The target is a small DUF6455 family protein from an unclassified Microvirga. The binder, a nanobody, sits on a mostly helical site where hydrophobic patches lie between charged side chains.

Target sequence: MGSGSPKEPTLRARSWPRSRWVERQASLFGRMMERVGAQPGATARERFEGGFAAACRRCLACPNATDCGRWLEGGGAGEPPSFCANAAFLNRVRASGTA

Starting nanobody: DVQLQASGGGSVQAGGSLRLSCVASQNIFDFMFMGWYRQVPGSQRERVALIFDERIDYAGSVEGRFTISRDNAKNSIYLQMNNLKPEDSAVYYCRAFGVRDYWGQGTQVTVSS

Here is the predicted structure of the unmutated complex.
């Protein structure tokens, strides 16, 4: 086993396990945005310039991927879960009515 | 909607180089994962390289030989392929994914012995 916590990938580390991790995190991010109604439509992207990229970066470094997956599998929707590092951003997009 | 246009394929001898380009019809690269995949007939598409922000990830079979890069001003990503081998022959596809999943039409790379 590695260290006690999952390690975040380096930018040039070994590829196969890391590509699955990147694809998993991308899927979780997309599903979360869909479930909470904060999708990056053209108007939302314009209004929240840079915000979706920052949210994506937070998901790539997220220590709560397992909790995120469970919340989604359990039918989570509407308000983002409190463990989500993007909760504040997603709530702003939801409240804007632009998503 | 978003369209991805891949180009730059061709035929080369083993040891040669090619540079693939993929241009998006809209500025999406700042919030989408981007990458190159390849497919040999009869097989599933396989990841070659991914890029997002400062993160880059390569398949082990191409690491050290291929380089992915991005130019946000041109809405483009590139794949520099050096020291090409016959097993690199495939149709190469660019992909943008995340909330939505977009694929380019592909560009053929053929590497002869």
């Amino acid at each position: 086993m590695g260290s006690g916590s999952p390690k975040e990938p380096t930018l040039r580390a070994r590829s196969w396990p890391r590509s699955r991790w990147v694809e998993r995190q991308a899927s979780l991010f997309g599903r979360m945005m869909e479930r909470v109604g904060a999708q990056p439509g053209a108007t939302a992207r314009e209004r929240f310039e840079g915000g979706f990229a920052a949210a994506c970066r937070r998901c790539l470094a997220c220590p709560n991927a397992t909790d995120c997956g469970r919340w989604l599998e359990g039918g989570g929707a509407g308000e983002p879960p409190s463990f989500c590092a993007n909760a504040a951003f997603l709530n702003r997009v939801r409240a804007s009515g632009t998503a | 909607d978003v369209q991805l246009q891949a180009s730059g394929g061709g035929s080369v001898q083993a040891g040669g180089s090619l540079r693939l380009s993929c241009v998006a019809s809209q500025n999406i690269f700042d919030f989408m994962f981007m990458g190159w995949y390849r497919q040999v007939p009869g097989s599933q598409r396989e990841r070659v390289a991914l890029i997002f922000d400062e993160r880059i990830d390569y398949a082990g079979s191409v690491e050290g030989r291929f380089t992915i890069s991005r130019d946000n001003a041109k809405n483009s990503i590139y794949l520099q392929m050096n020291n090409l081998k016959p097993e690199d022959s495939a149709v190469y596809y660019c992909r943008a994914f995340g909330v939505r999943d977009y694929w380019g039409q592909g560009t053929q790379v053929t590497v002869s012995s």

Nothing here is measured in a lab: the structures are predicted, and each effect is judged from the modelled interface. Numbering runs sequentially along each chain, with no antibody scheme.

At the start, the binder's Phe31, Phe33, Phe52, Phe97 and Val99 supply much of the hydrophobic contact, while its Tyr37 and Arg95 make polar bonds to target Glu23. Each mutant is built on the best design so far, the baseline, and compared with it.

## Mutant 1: D30Q+I56L

D30Q+I56L leaves predicted binding about the same. Binder Asp30 in CDR1 only grazes target Ala53, and Gln30 finds no lasting partner. Neither Ile56 nor Leu56 in CDR2 has one either. The nanobody shifts and its Phe31 leaves target Pro40, with no evident net cost. The starting design remains the baseline.

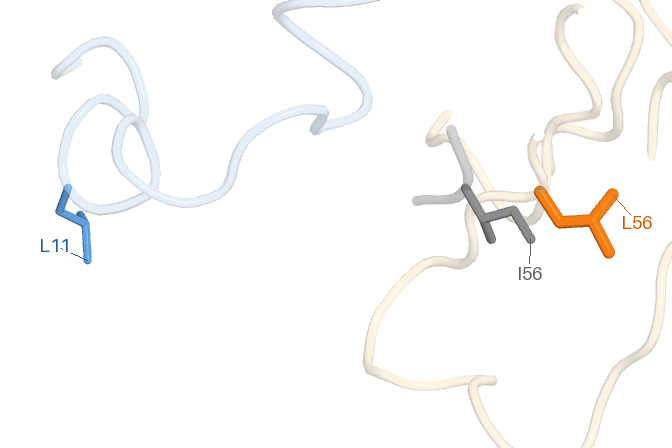
I56L near target Leu11, with the old side chain in gray, the new one in orange and the target in blue. Here and below, any dashes link polar atoms that lie close in one sampled model; a bond that most other predictions lack is treated as absent in the text.

## Mutant 2: D30L

With D30L, the model sees no real difference. Leucine removes the charge from this CDR1 position, gives up the faint touch on target Ala53 and finds nothing steady in its place. Again the binder moves and its Phe31 comes off target Pro40. The swap is not kept.

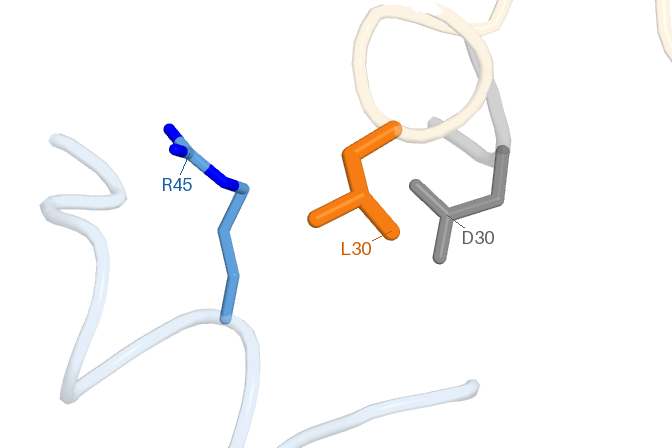
D30L beside target Arg45, with the old binder laid onto the new pose.

## Mutant 3: F52G+R95Y

F52G+R95Y is a poorer predicted binder and is dropped. In the baseline, CDR2 Phe52 rests against target Cys56, Arg57 and Leu60, and CDR3 Arg95 forms a salt bridge with target Glu23. The mutant cannot be placed reliably, so its contacts are unknown. Glycine deletes a ring and tyrosine removes a positive charge, and either could account for the loss.

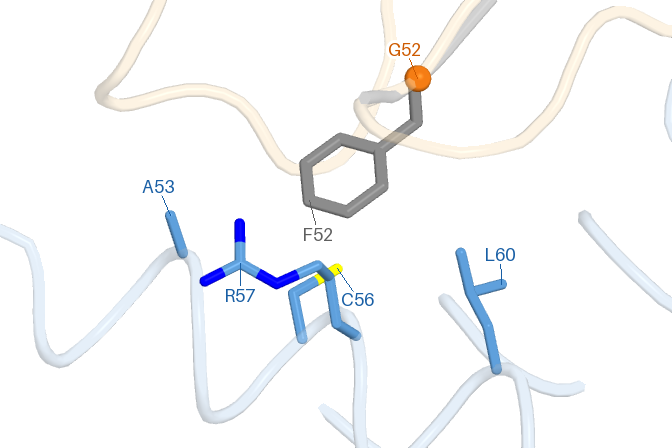
F52G laid onto the earlier pose, with target Ala53, Cys56, Arg57 and Leu60.

## Mutant 4: F33L+F52Y

F33L+F52Y is about as likely to bind as the baseline, by the model. CDR1 Phe33 spans target Val22, Ala26, Cys56 and Leu60, whereas the smaller Leu33 reaches only Val22. Binder Tyr52 retains just Leu60 from the old ring's partners, and binder Leu50 loses Val22. The thinner contacts don't explain the unchanged result, and neither swap carries forward.

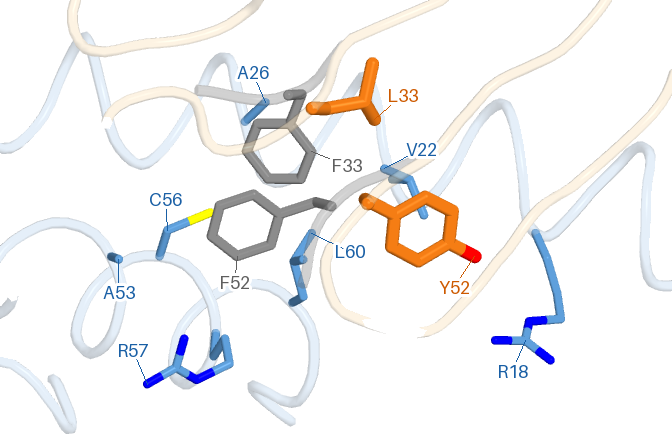
F33L+F52Y among target residues including Val22, Ala26, Cys56 and Leu60.

## Mutant 5: F31Y

F31Y brings neither a predicted gain nor a loss. Tyr31 in CDR1 lies against target Pro40, Arg45 and Phe52, just as phenylalanine does. The ring seems to do the same job with or without a hydroxyl, and the baseline stands.

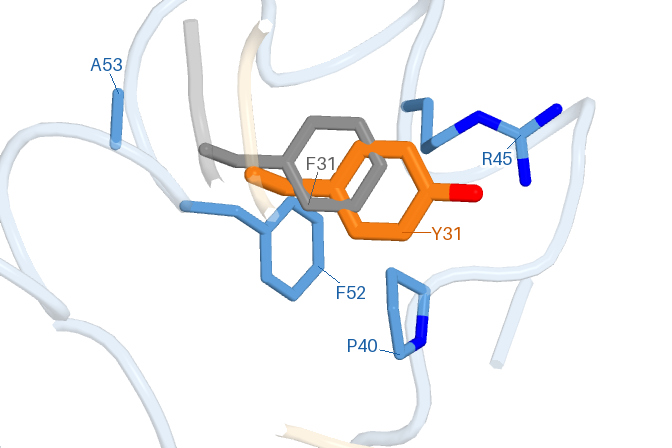
F31Y with target Pro40, Arg45, Phe52 and Ala53.

## Mutant 6: F33M+F52L

Predicted binding is weaker for F33M+F52L, so it is discarded. The binder's original rings share the target patch around Cys56 and Leu60, and with both replaced the model settles on no dependable arrangement. Methionine and leucine are still hydrophobic, which suggests that size or shape matters at one or both positions.

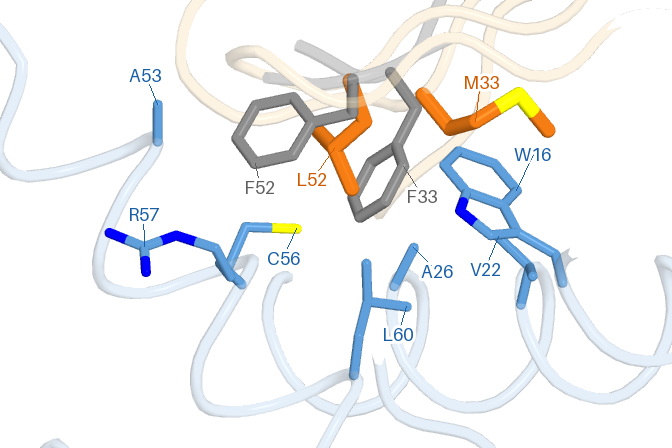
F33M+F52L with target residues including Val22, Ala26, Cys56 and Leu60.

## Mutant 7: D57A

D57A comes out level with the baseline in the prediction. CDR2 Asp57 contacts target Arg18 and Ser19 and hydrogen bonds to the Ser19 backbone. Ala57 touches target Trp16 instead, so a small hydrophobic contact may be offsetting the lost polar one. Asp57 stays.

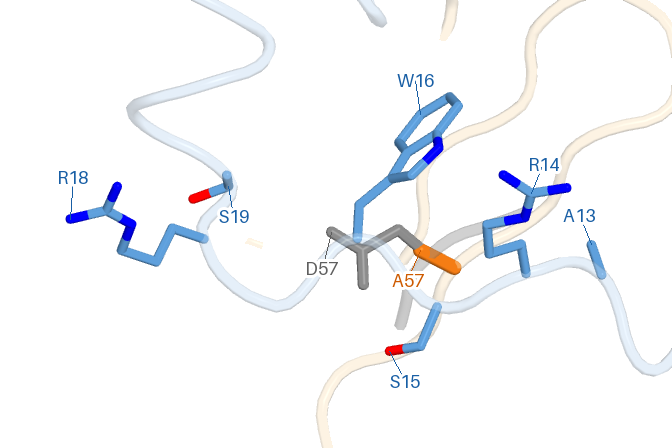
D57A near target residues including Trp16, Arg18 and Ser19.

## Mutant 8: D57Q+V99K

D57Q+V99K is a predicted loss and is not kept. CDR3 Val99 normally sits on target Met33 and Pro40, a nonpolar spot where a lysine's charge would probably be costly. Glutamine could also disturb the bond from binder Asp57 to target Ser19. The mutant's placement is uncertain, and the two effects can't be separated.

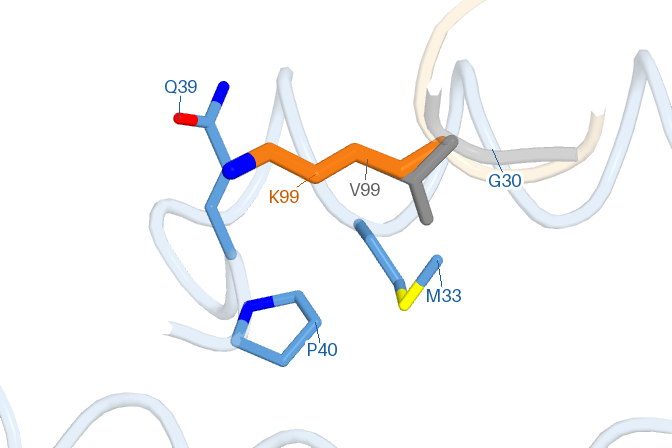
V99K with target Gly30, Met33, Gln39 and Pro40.

## Mutant 9: V99F

V99F is a better predicted binder and becomes the baseline. Binder Phe99 keeps valine's contacts with target Met33 and Pro40 and extends to Gln39. The likely reason for the gain is that a broad, uncharged ring covers this patch more fully. Framework Arg47 loses its hydrogen bond to target Ser19, but the mutant comes out ahead anyway.

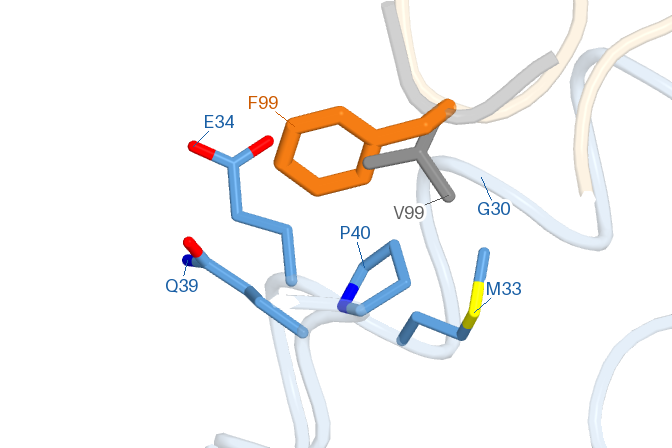
V99F with target Gly30, Met33, Glu34, Gln39 and Pro40.

## Mutant 10: F33T+R95S

By the model, F33T+R95S is far less likely to bind, and it is rejected. Baseline Phe33 touches target Trp16, Val22, Ala26, Cys56 and Leu60, a spread that threonine is probably too small to cover. Serine cannot replace the salt bridge from binder Arg95 to target Glu23. No trustworthy complex emerges, and either swap or both may be responsible.

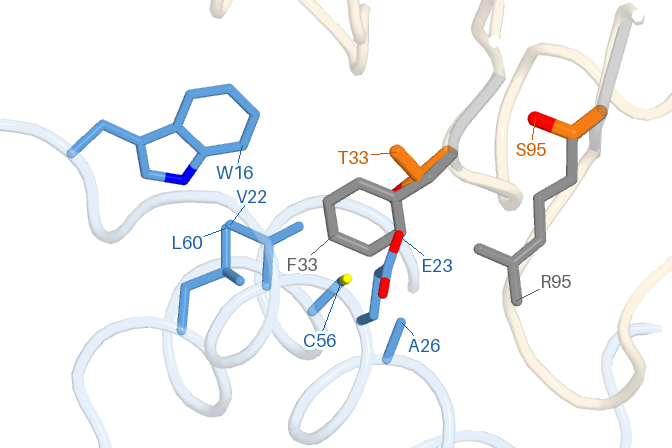
F33T+R95S laid onto the earlier pose, with target Trp16, Val22, Glu23, Ala26, Cys56 and Leu60.

## Mutant 11: F29H

F29H gives a predicted gain and joins V99F in the baseline. This CDR1 position makes no consistent target contact as either phenylalanine or histidine. Elsewhere, binder Arg47 recovers its hydrogen bond to target Ser19, and binder Leu50 leaves target Val22. Direct contacts don't explain the gain, though an effect on the loop's shape is possible.

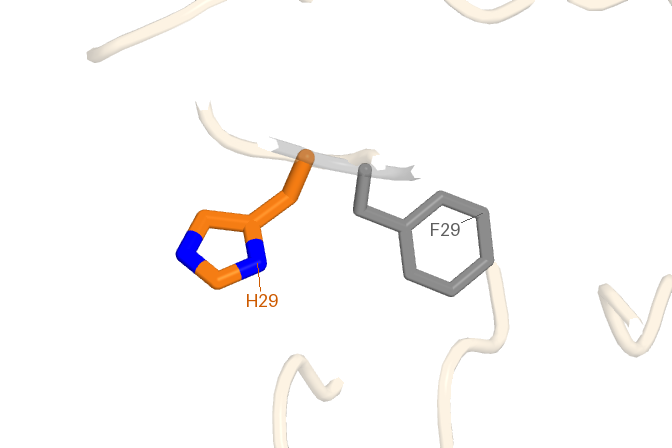
F29H, with no target residue close enough to draw.

## Mutant 12: F52V+I56L

F52V+I56L weakens predicted binding and is dropped. Binder Phe52 now lies against target Trp16, Ala53 and Cys56, while Val52 reaches only Leu60. Binder Leu56 lacks isoleucine's light brush with Trp16.

The nanobody also moves, and despite some new contacts, CDR1 loses its backbone hydrogen bonds to target Arg45 and Ala53 and its contact with Pro40. Since I56L is part of a neutral pair in mutant 1, the missing ring is the likelier cause, though it isn't isolated.

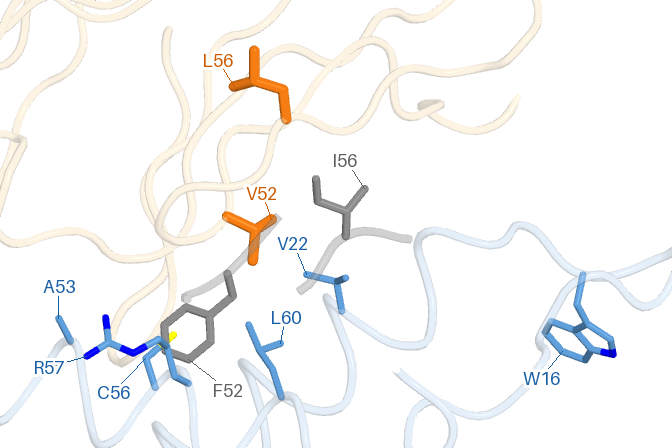
F52V+I56L with target residues including Trp16, Ala53, Cys56 and Leu60.

## Mutant 13: F97L

F97L is a much poorer predicted binder, so the baseline stands. CDR3 Phe97 leans on target Glu23 and Ala26, and Leu97 keeps only Ala26. The binder resettles with its Met32 against target Ala26, Phe29 and Cys56, but CDR1 again loses its backbone bonds and its hold on target Pro40. That rearrangement may matter more than the local loss of Glu23.

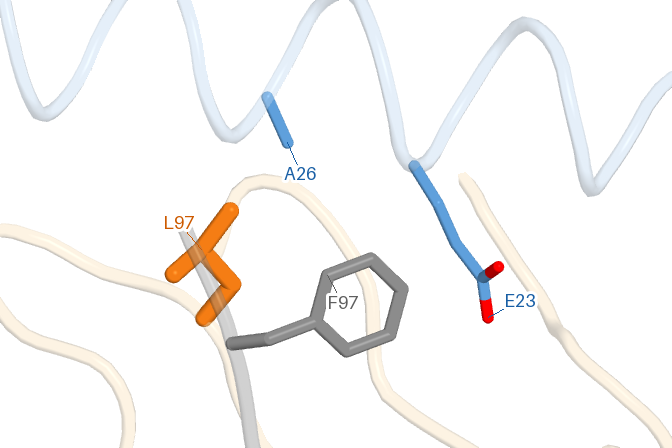
F97L with target Glu23 and Ala26.

## Mutant 14: D30L

On the current baseline, D30L is a predicted loss and is set aside. Binder Asp30 now shares a backbone-to-backbone hydrogen bond with target Ala53, which Leu30 merely grazes. Leucine has the same backbone groups, so the side chain presumably affects how the loop sits. The starting design has no such bond to lose, which may be why this swap is neutral there.

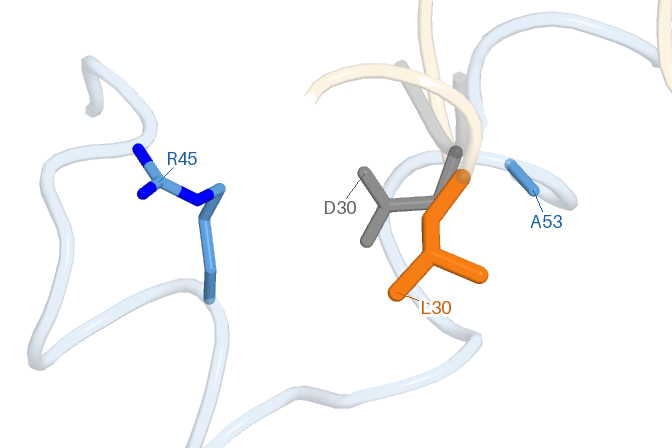
D30L with target Arg45 and Ala53.

## Mutant 15: F31E+F97W

Predicted binding is far weaker with F31E+F97W, and neither swap is kept. Glutamate puts a charge where binder Phe31 meets target Pro40 and Arg45, and any attraction to that arginine fails to rescue the pair. Tryptophan may crowd target Glu23 and Ala26, the partners of binder Phe97. Both ideas are tentative, since the model can't position this mutant with confidence.

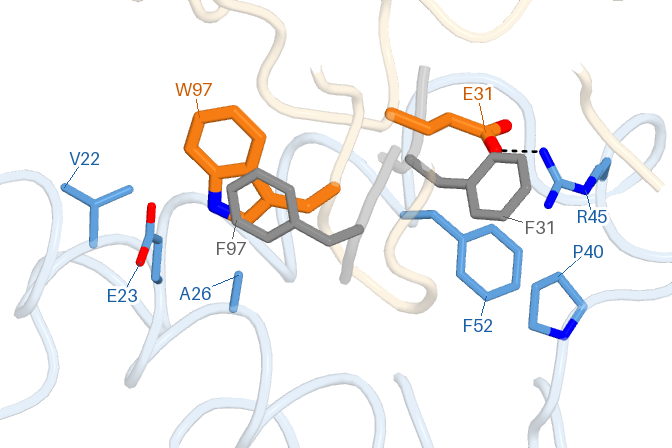
F31E+F97W with target Val22, Glu23, Ala26, Pro40, Arg45 and Phe52.

## Mutant 16: N27F+R95S

N27F+R95S produces a large predicted loss and is discarded. In the baseline, the backbone of CDR1 Asn27 hydrogen bonds to target Arg45, and binder Arg95 pairs with target Glu23. The mutant has no well-defined binding mode. Every mutant so far that removes Arg95 fares worse, which points to the salt bridge, although each carries another swap too.

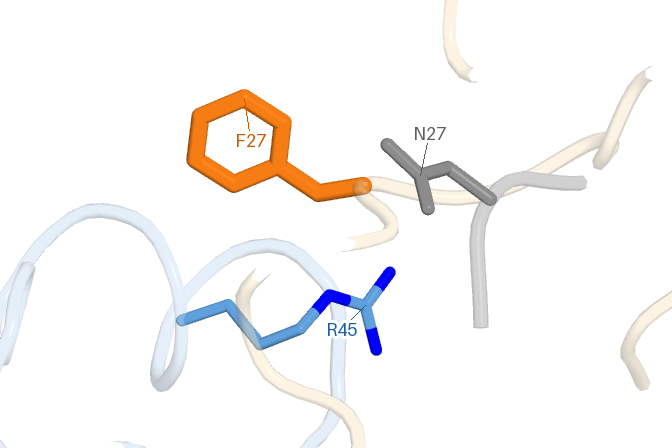
N27F beside target Arg45.

## Mutant 17: D30S+F31L

The model finds D30S+F31L less likely to bind, so it goes no further. Binder Ser30 only skims target Ala53, without the backbone bond. Binder Leu31 keeps target Arg45 but trades Pro40 for target Phe52, and as the nanobody shifts, its Phe99 loses target Gln39. The pair seems to loosen the fit of both CDR1 and CDR3.

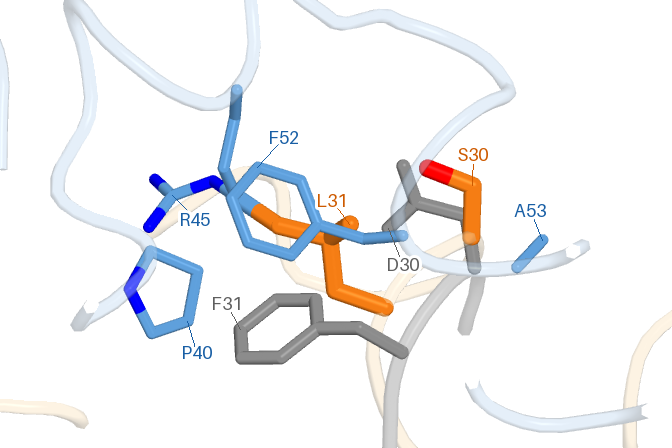
D30S+F31L with target Pro40, Arg45, Phe52 and Ala53.

## Mutant 18: D30L+F97Q

D30L+F97Q is a far better predicted binder, and both swaps enter the baseline. The nanobody takes up a new position, where Leu30 gives up the backbone bond to target Ala53 and nestles against target Arg45, Glu49 and Phe52. That ring and the aliphatic stems of the charged residues plausibly suit a leucine. Binder Gln97 keeps target Ala26 but not Glu23.

Elsewhere, binder Asn27 exchanges its backbone bond to target Arg45 for a hydrogen bond to Glu49, binder Met32 reaches target Gln25, and binder Phe31 leaves target Pro40 and Arg45.

D30L alone is a predicted loss on the same baseline, so F97Q is needed for this gain, but it is never tried by itself. Perhaps glutamine favors an arrangement in which Leu30 becomes useful. Simply losing the ring seems insufficient, given how F97L fares.

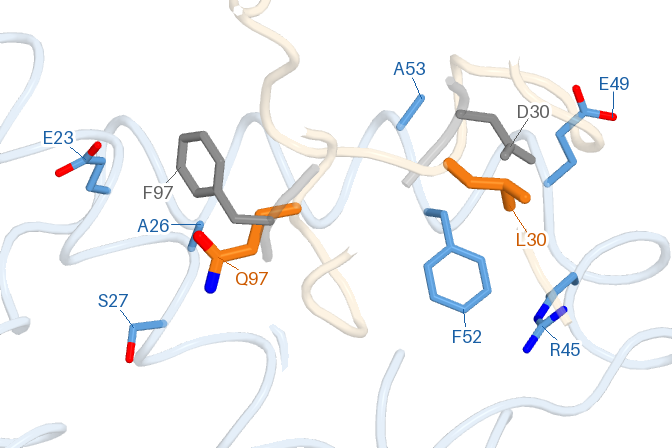
D30L+F97Q with target residues including Glu23, Ala26, Arg45, Glu49 and Phe52.

## Mutant 19: N27G+F52L

N27G+F52L has weaker predicted binding and is not adopted. Glycine loses the hydrogen bond and close contact between binder Asn27 and target Glu49. Binder Leu52 keeps target Val22 and Leu60 but misses Arg18, which the ring reaches. The complex shifts, and although some contacts form, binder Leu30 leaves target Phe52 and binder Met32 leaves target Gln25 and Cys59. Either swap could be behind this.

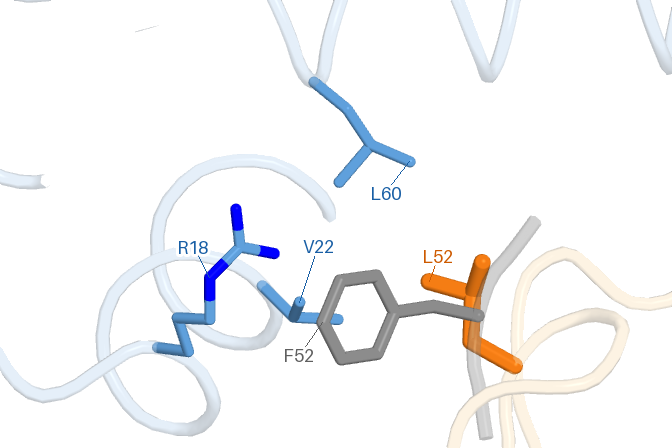
F52L with target Arg18, Val22 and Leu60.

## What this target wants

The best design overall is mutant 18, which carries F29H+D30L+F97Q+V99F. It is a far better predicted binder than the start, and its interface is modelled with confidence.

Final nanobody: DVQLQASGGGSVQAGGSLRLSCVASQNIHLFMFMGWYRQVPGSQRERVALIFDERIDYAGSVEGRFTISRDNAKNSIYLQMNNLKPEDSAVYYCRAQGFRDYWGQGTQVTVSS

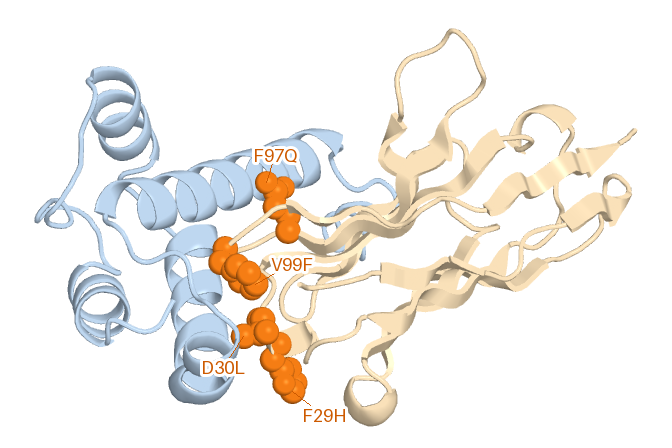
The whole final complex, with the target pale blue, the binder pale orange and side chains that differ from the start as orange spheres.

The predictions favor broad hydrophobic coverage of the target's helices. Binder Met32 lies across target Ala26, Phe29, Cys56 and Leu60, binder Phe33 covers Val22 and Ala26, and binder Phe52 meets Arg18, Val22 and Leu60. A large nonpolar side chain at binder position 99 suits the patch at target Met33 and Pro40, a preference backed by a single swap.

Around that core, the model favors matched polar partners. Target Glu23 is held by binder Arg95, Arg47 and Tyr37. Binder Asn27 bonds to target Glu49, binder Asp57 to target Arg18 and Ser19, and binder Asp1 to target Arg45. Not all of these need be essential, since D57A is neutral in the starting design.

Other preferences depend on context. In the binder, Leu30 is favored only alongside Gln97, and His29 helps without any steady contact. The predictions argue against leucine alone at position 97. Less directly, because the evidence comes from paired swaps, they also argue against removing Arg95, placing glutamate at 31 or lysine at 99, shrinking position 33 to threonine, or giving up the aromatic ring at 52.